The target was a phage tail assembly protein from Lysinibacillus.

Target sequence: MGKKEIKQVEVINENRLEKVFNEEGLENVIPLKRPVIFDGETFNEIVLDFEDMTGTDIEKAEAQFNAENPQNSLVMVKEMSKPFLAIVAAKAAKVHVDLIRSLSAPDYAKITTRTSFFLLSGK

Starting binder sequence: SFSKEERQEIIRVVKEKLIKELLAQLARNNGKVDRSELRALRNEMLEEAGGDEELRALIIVSYDYASERYLKVIEAAQ

All structures and binding effects were predicted computationally rather than measured.

The first variant, Y65W+E68N, altered the binder's third helix. Y65 had packed against target F21, L26, T113, R114 and F117 and hydrogen-bonded to the E27 backbone, while E68 had touched target K110. The variant was predicted to perform far worse than the starting design, which remained the running best. No reliable complex emerged, and neither replacement could be singled out.

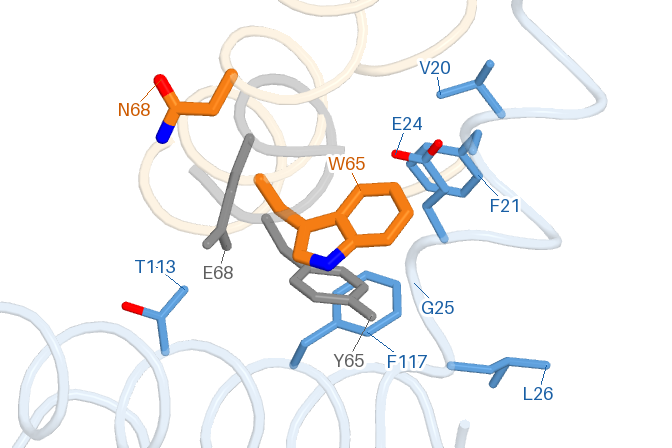
Y65W+E68N near target F21, L26, T113 and F117, with old side chains gray, new ones orange and target residues blue. Each close-up shows one of several predicted models, with close polar atoms joined by dashes; the text counts only contacts that most of the models share.

L23N replaced a first-helix leucine that had rested on target I12, N13, E14 and L17. The computed outcome was a large loss. The binder could not be placed with confidence, perhaps because a polar amide was costly to bury beside I12 and L17.

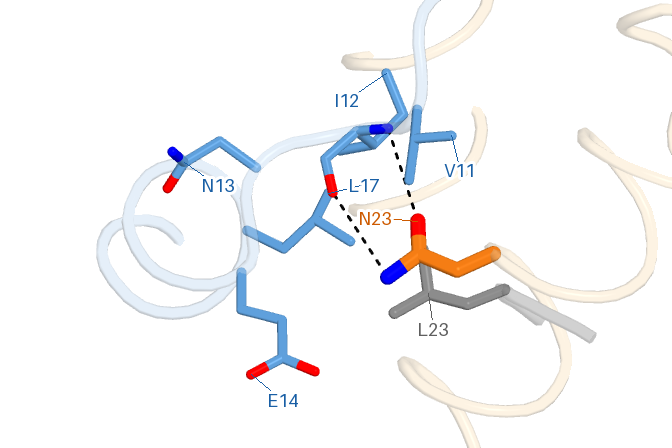
L23N near target I12, N13, E14 and L17.

In R69K+V73G, on the third helix, the arginine had contacted target V20, F21 and E27 and hydrogen-bonded to the G25 backbone; the valine had touched R16 and V20. The complex showed severely impaired predicted binding and no dependable arrangement. Glycine may have loosened the helix, although its effect was not isolated.

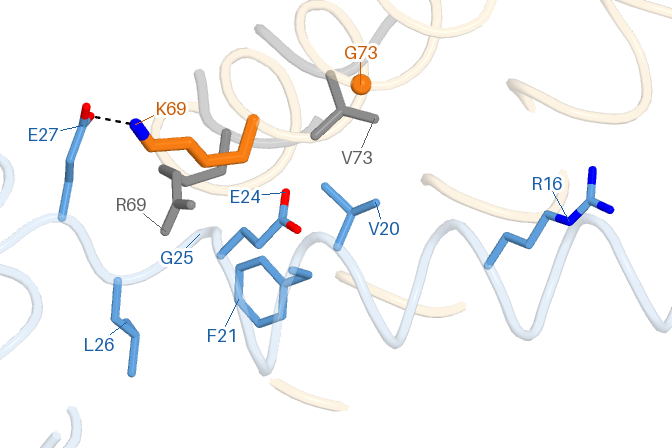
R69K+V73G near target R16, V20, F21 and E27.

R7P removed a first-helix hydrogen bond to the backbone of target L120. The modelled interaction was weakened. Proline only grazed target L120 and S121; it could not donate that bond and may also have distorted the helix.

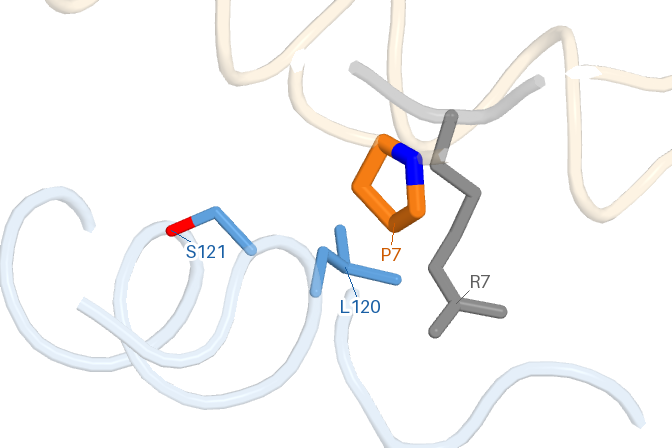
R7P near target L120 and S121.

R69L exchanged the arginine lying across target V20, F21, G25 and E27 for leucine. The variant was predicted to perform on par with the running best and was not kept. Leucine contacted only V20 and F21, suggesting that nonpolar packing could stand in for the arginine's polar interactions.

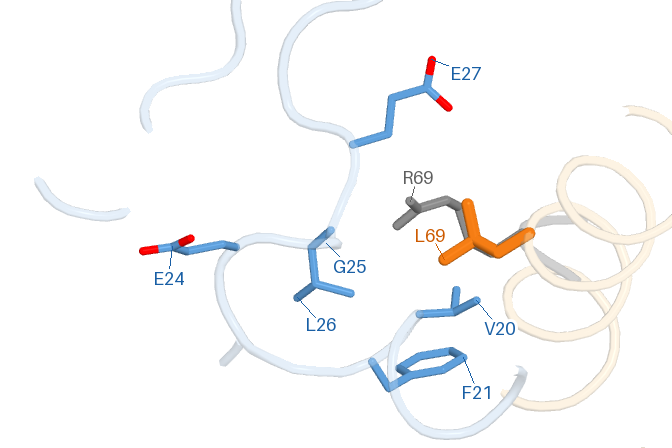
R69L near target V20, F21, G25 and E27.

I60V+V73I changed third-helix residues that had touched target M80 and target R16 and V20, respectively. The predicted result was a large loss. V60 still met M80, whereas I73 kept only V20, and binder A77 lost target E10. These modest shifts did not explain so steep a decline.

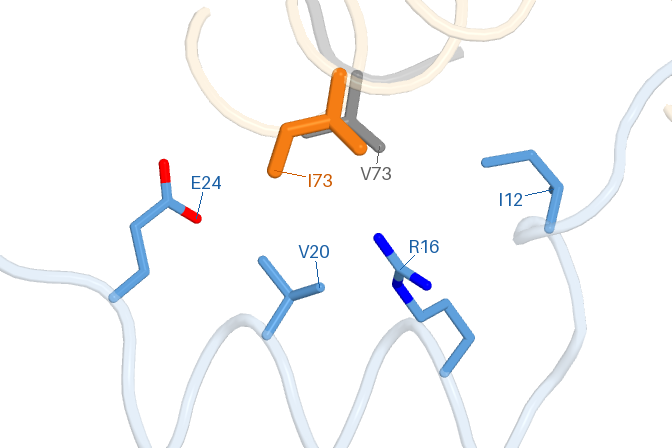
V73I near target R16 and V20.

Y65T shortened the side chain wedged among target F21, L26, T113, R114 and F117. Computed binding was impaired. Threonine reached only L26 and F117 and made no bond to the E27 backbone. It probably left the site underfilled, despite a new salt bridge from binder R69 to target E24.

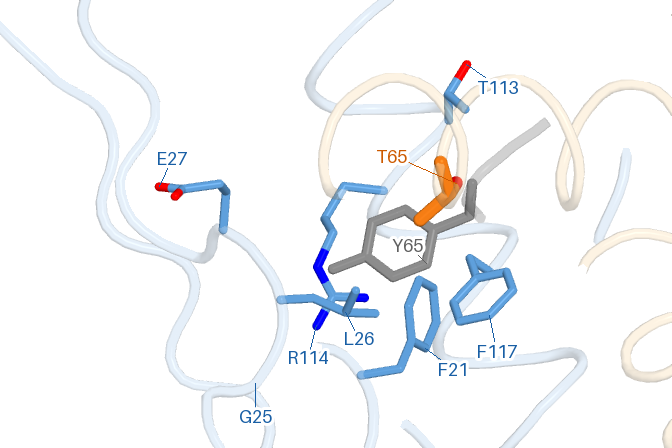
Y65T near target F21, L26, T113 and F117.

Y65W+R69A replaced both neighboring residues that had packed on target F21 and hydrogen-bonded to the G25–E27 loop. The predicted interaction was greatly weakened, and no credible complex formed. Both tryptophan variants had now fared this way, hinting that the larger ring fitted poorly, though it was never tested alone.

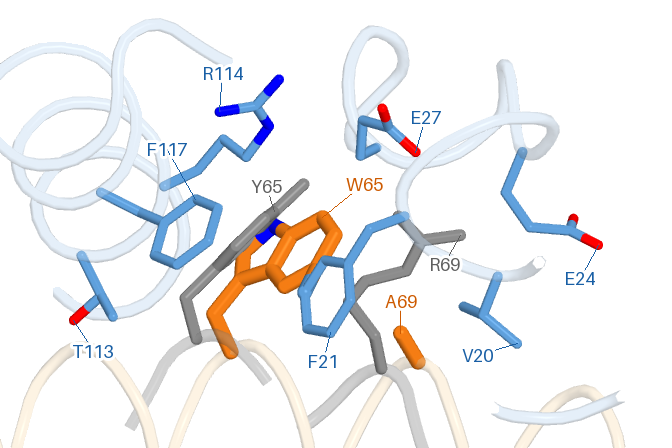
Y65W+R69A near target V20, F21, E27 and F117.

In I19E+L58Y, the first-helix isoleucine had lain against target E14, L17 and E18, and the third-helix leucine against L120. The variant performed far worse than the running best in the prediction. Y58 still touched L120, but E19 retained only L17. Repulsion from the two target glutamates was plausible, though the tyrosine may have contributed.

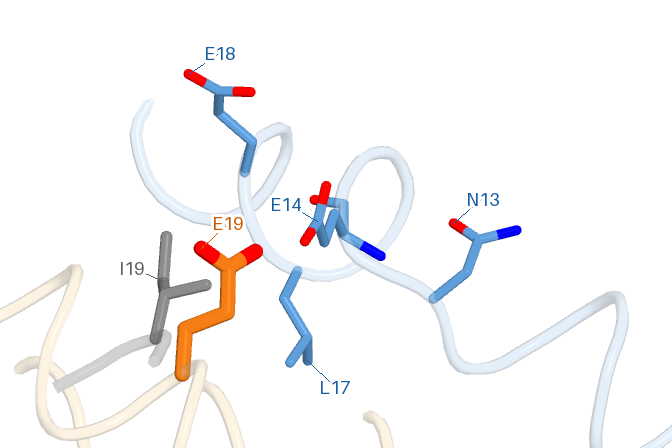
I19E near target E14, L17 and E18.

E68M replaced the glutamate that had packed against target K110 without forming a salt bridge. The computed outcome was a large gain, and this variant became the running best. Methionine touched both K110 and T113, probably because its flexible, nonpolar chain suited the hydrocarbon portions of those residues.

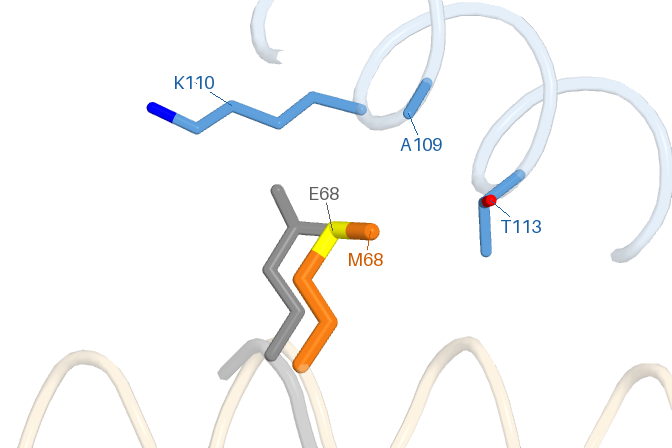
E68M near target A109, K110 and T113.

Y70F removed the hydroxyl from a third-helix ring resting on target L17, V20 and F21. The complex showed impaired modelled binding. Phenylalanine kept the same partners, while binder R69 lost target F21 and binder K15 gained a salt bridge to target E18. The contacts offered no clear explanation.

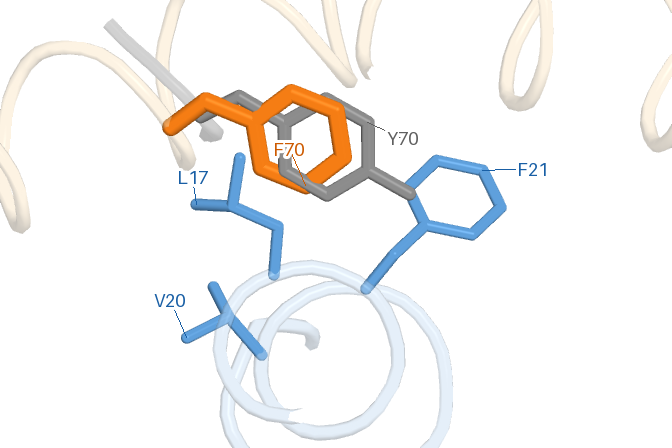
Y70F near target L17, V20 and F21.

M68D put a short acid in place of the methionine lying on target K110 and T113. The interaction was predicted to be much weakened. Aspartate lost both contacts and sat near target E27, while binder K72 lay close to target K110. Lost packing and like-charge repulsion probably acted together.

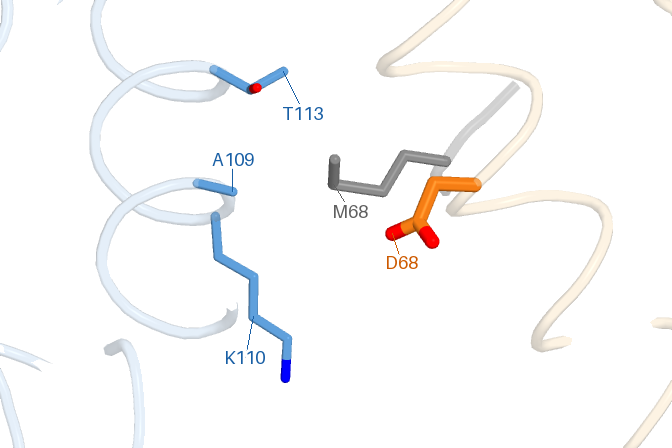
M68D near target A109, K110 and T113.

In Q8D+K72D, the first-helix glutamine had only brushed target S121 and K123, whereas the third-helix lysine had formed a salt bridge with target E27. The variant was predicted to outperform the running best and took its place, carrying M68 forward. D8 paired with target K123 and D72 with target K110. These salt bridges apparently outweighed D72's proximity to E27, although neither replacement could be credited separately.

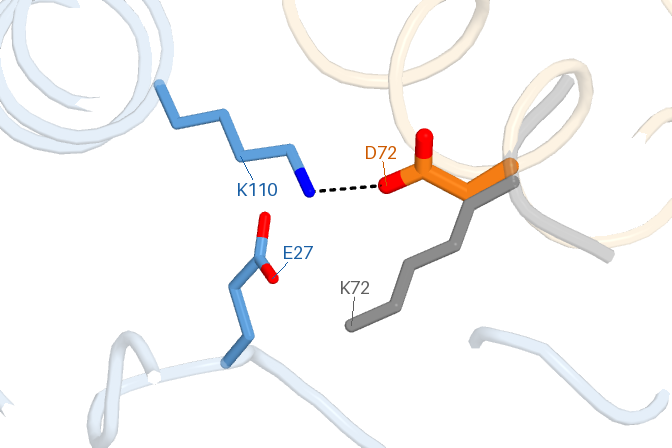
K72D near target E27 and K110.

L23H introduced a polar ring where leucine had covered target I12, N13, E14 and L17. The predicted outcome was a heavy loss. Histidine kept only E14 and L17, and binder L26 slipped from target I12. As with asparagine, polarity seemed ill suited to this patch.

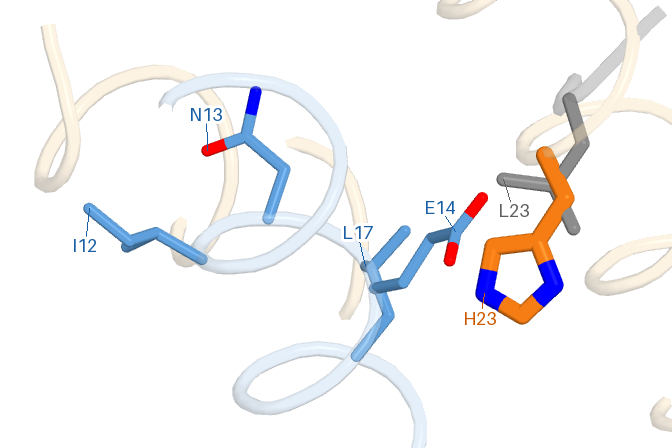
L23H near target I12, N13, E14 and L17.

M68Q+V73M replaced the methionine on target K110 and T113 and a valine that by then touched only target R16. Modelled binding was impaired. M73 reached R16, L17 and V20, but Q68 lost T113. The decline was consistent with a nonpolar preference at position 68, though crowding by M73 could not be excluded.

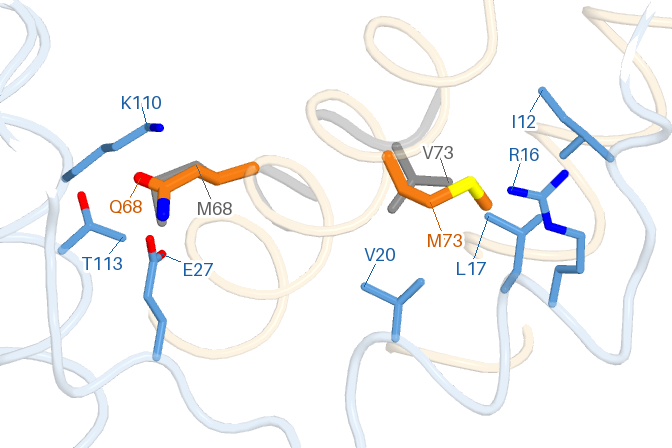
M68Q+V73M near target R16, V20, K110 and T113.

L23A+A66S trimmed the leucine on target I12, N13, E14 and L17 and added a hydroxyl to the third-helix alanine touching target F21. The predicted interaction was preserved, and the running best stood. A23 touched only E14, S66 kept F21, and binder I74 gained target L17. Unless the serine compensated, position 23 appeared to tolerate shrinkage better than polarity.

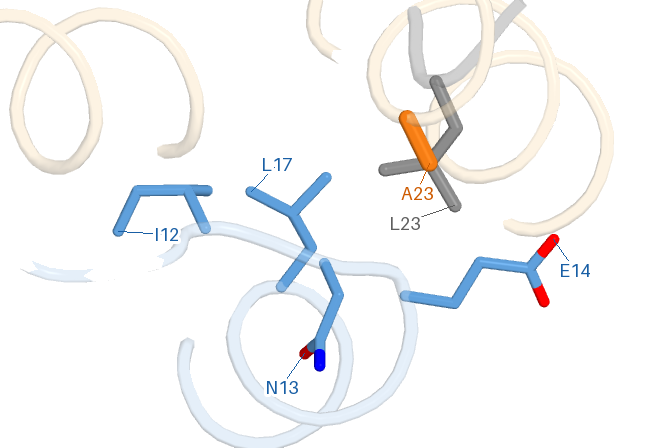
L23A near target I12, N13, E14 and L17.

Y65I+R69E removed the ring between target F21 and F117 and the arginine, by then hydrogen-bonded to the target V20 and G25 backbones. In the prediction, the variant performed far worse than the running best and adopted no trustworthy position. Lost aromatic packing and an added acid near target E24 and E27 were both possible causes.

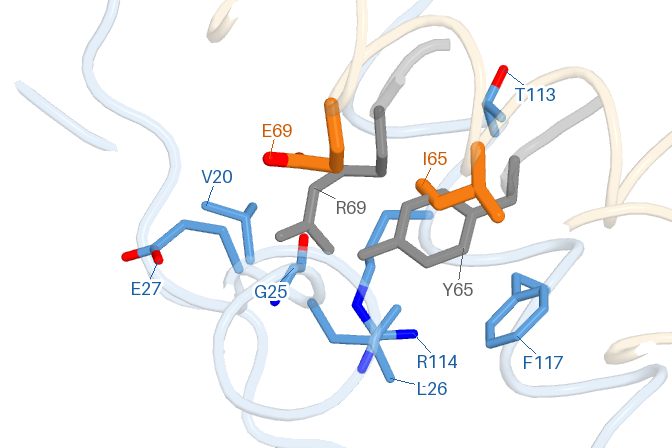
Y65I+R69E near target V20, G25, E27 and F117.

R69K alone replaced the arginine that had packed on target V20, F21 and E27 and bonded to the V20 and G25 backbones. The computed outcome was a loss. Lysine gave up the V20 hydrogen bond and the E27 contact. Leucine had been tolerated without either in the starting design, so lysine perhaps offered neither arginine's hydrogen bonding nor leucine's nonpolar bulk.

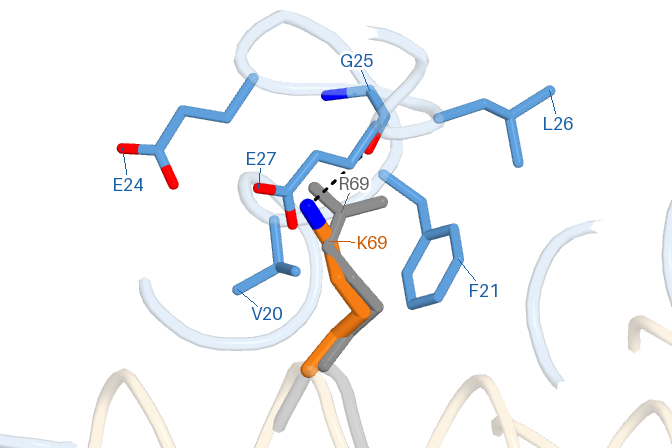
R69K near target V20, F21, G25 and E27.

The best design overall was Q8D+E68M+K72D, which had a confidently modelled interface and was predicted to bind far better than the start.

Final binder sequence: SFSKEERDEIIRVVKEKLIKELLAQLARNNGKVDRSELRALRNEMLEEAGGDEELRALIIVSYDYASMRYLDVIEAAQ

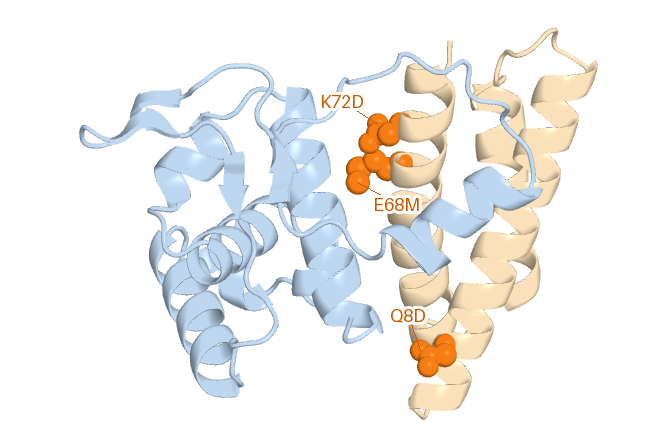
The final complex, with the target pale blue, the binder pale orange and side chains differing from the start as orange spheres.

The predictions favored a binder whose first and third helices covered the target's nonpolar surface at I12, L17, V20, F21 and F117. On the binder, they favored tyrosine at 65, filling the site between target F21 and F117 and bonding to the E27 backbone, and tyrosine over phenylalanine at 70. Methionine at 68, against target K110 and T113, gave the clearest single gain. Position 69 suited arginine or, in the starting design, leucine; position 23 suited a nonpolar residue; and arginine at 7 was preferred to proline. Aspartates at 8 and 72, facing target K123 and K110, were favored as a pair. The predictions argued against asparagine or histidine at 23, aspartate at 68, lysine at 69 and threonine at 65. Less certainly, since these were tested only in combinations, they also discouraged an acid at 19 or 69, tryptophan or isoleucine at 65, and replacement of V73.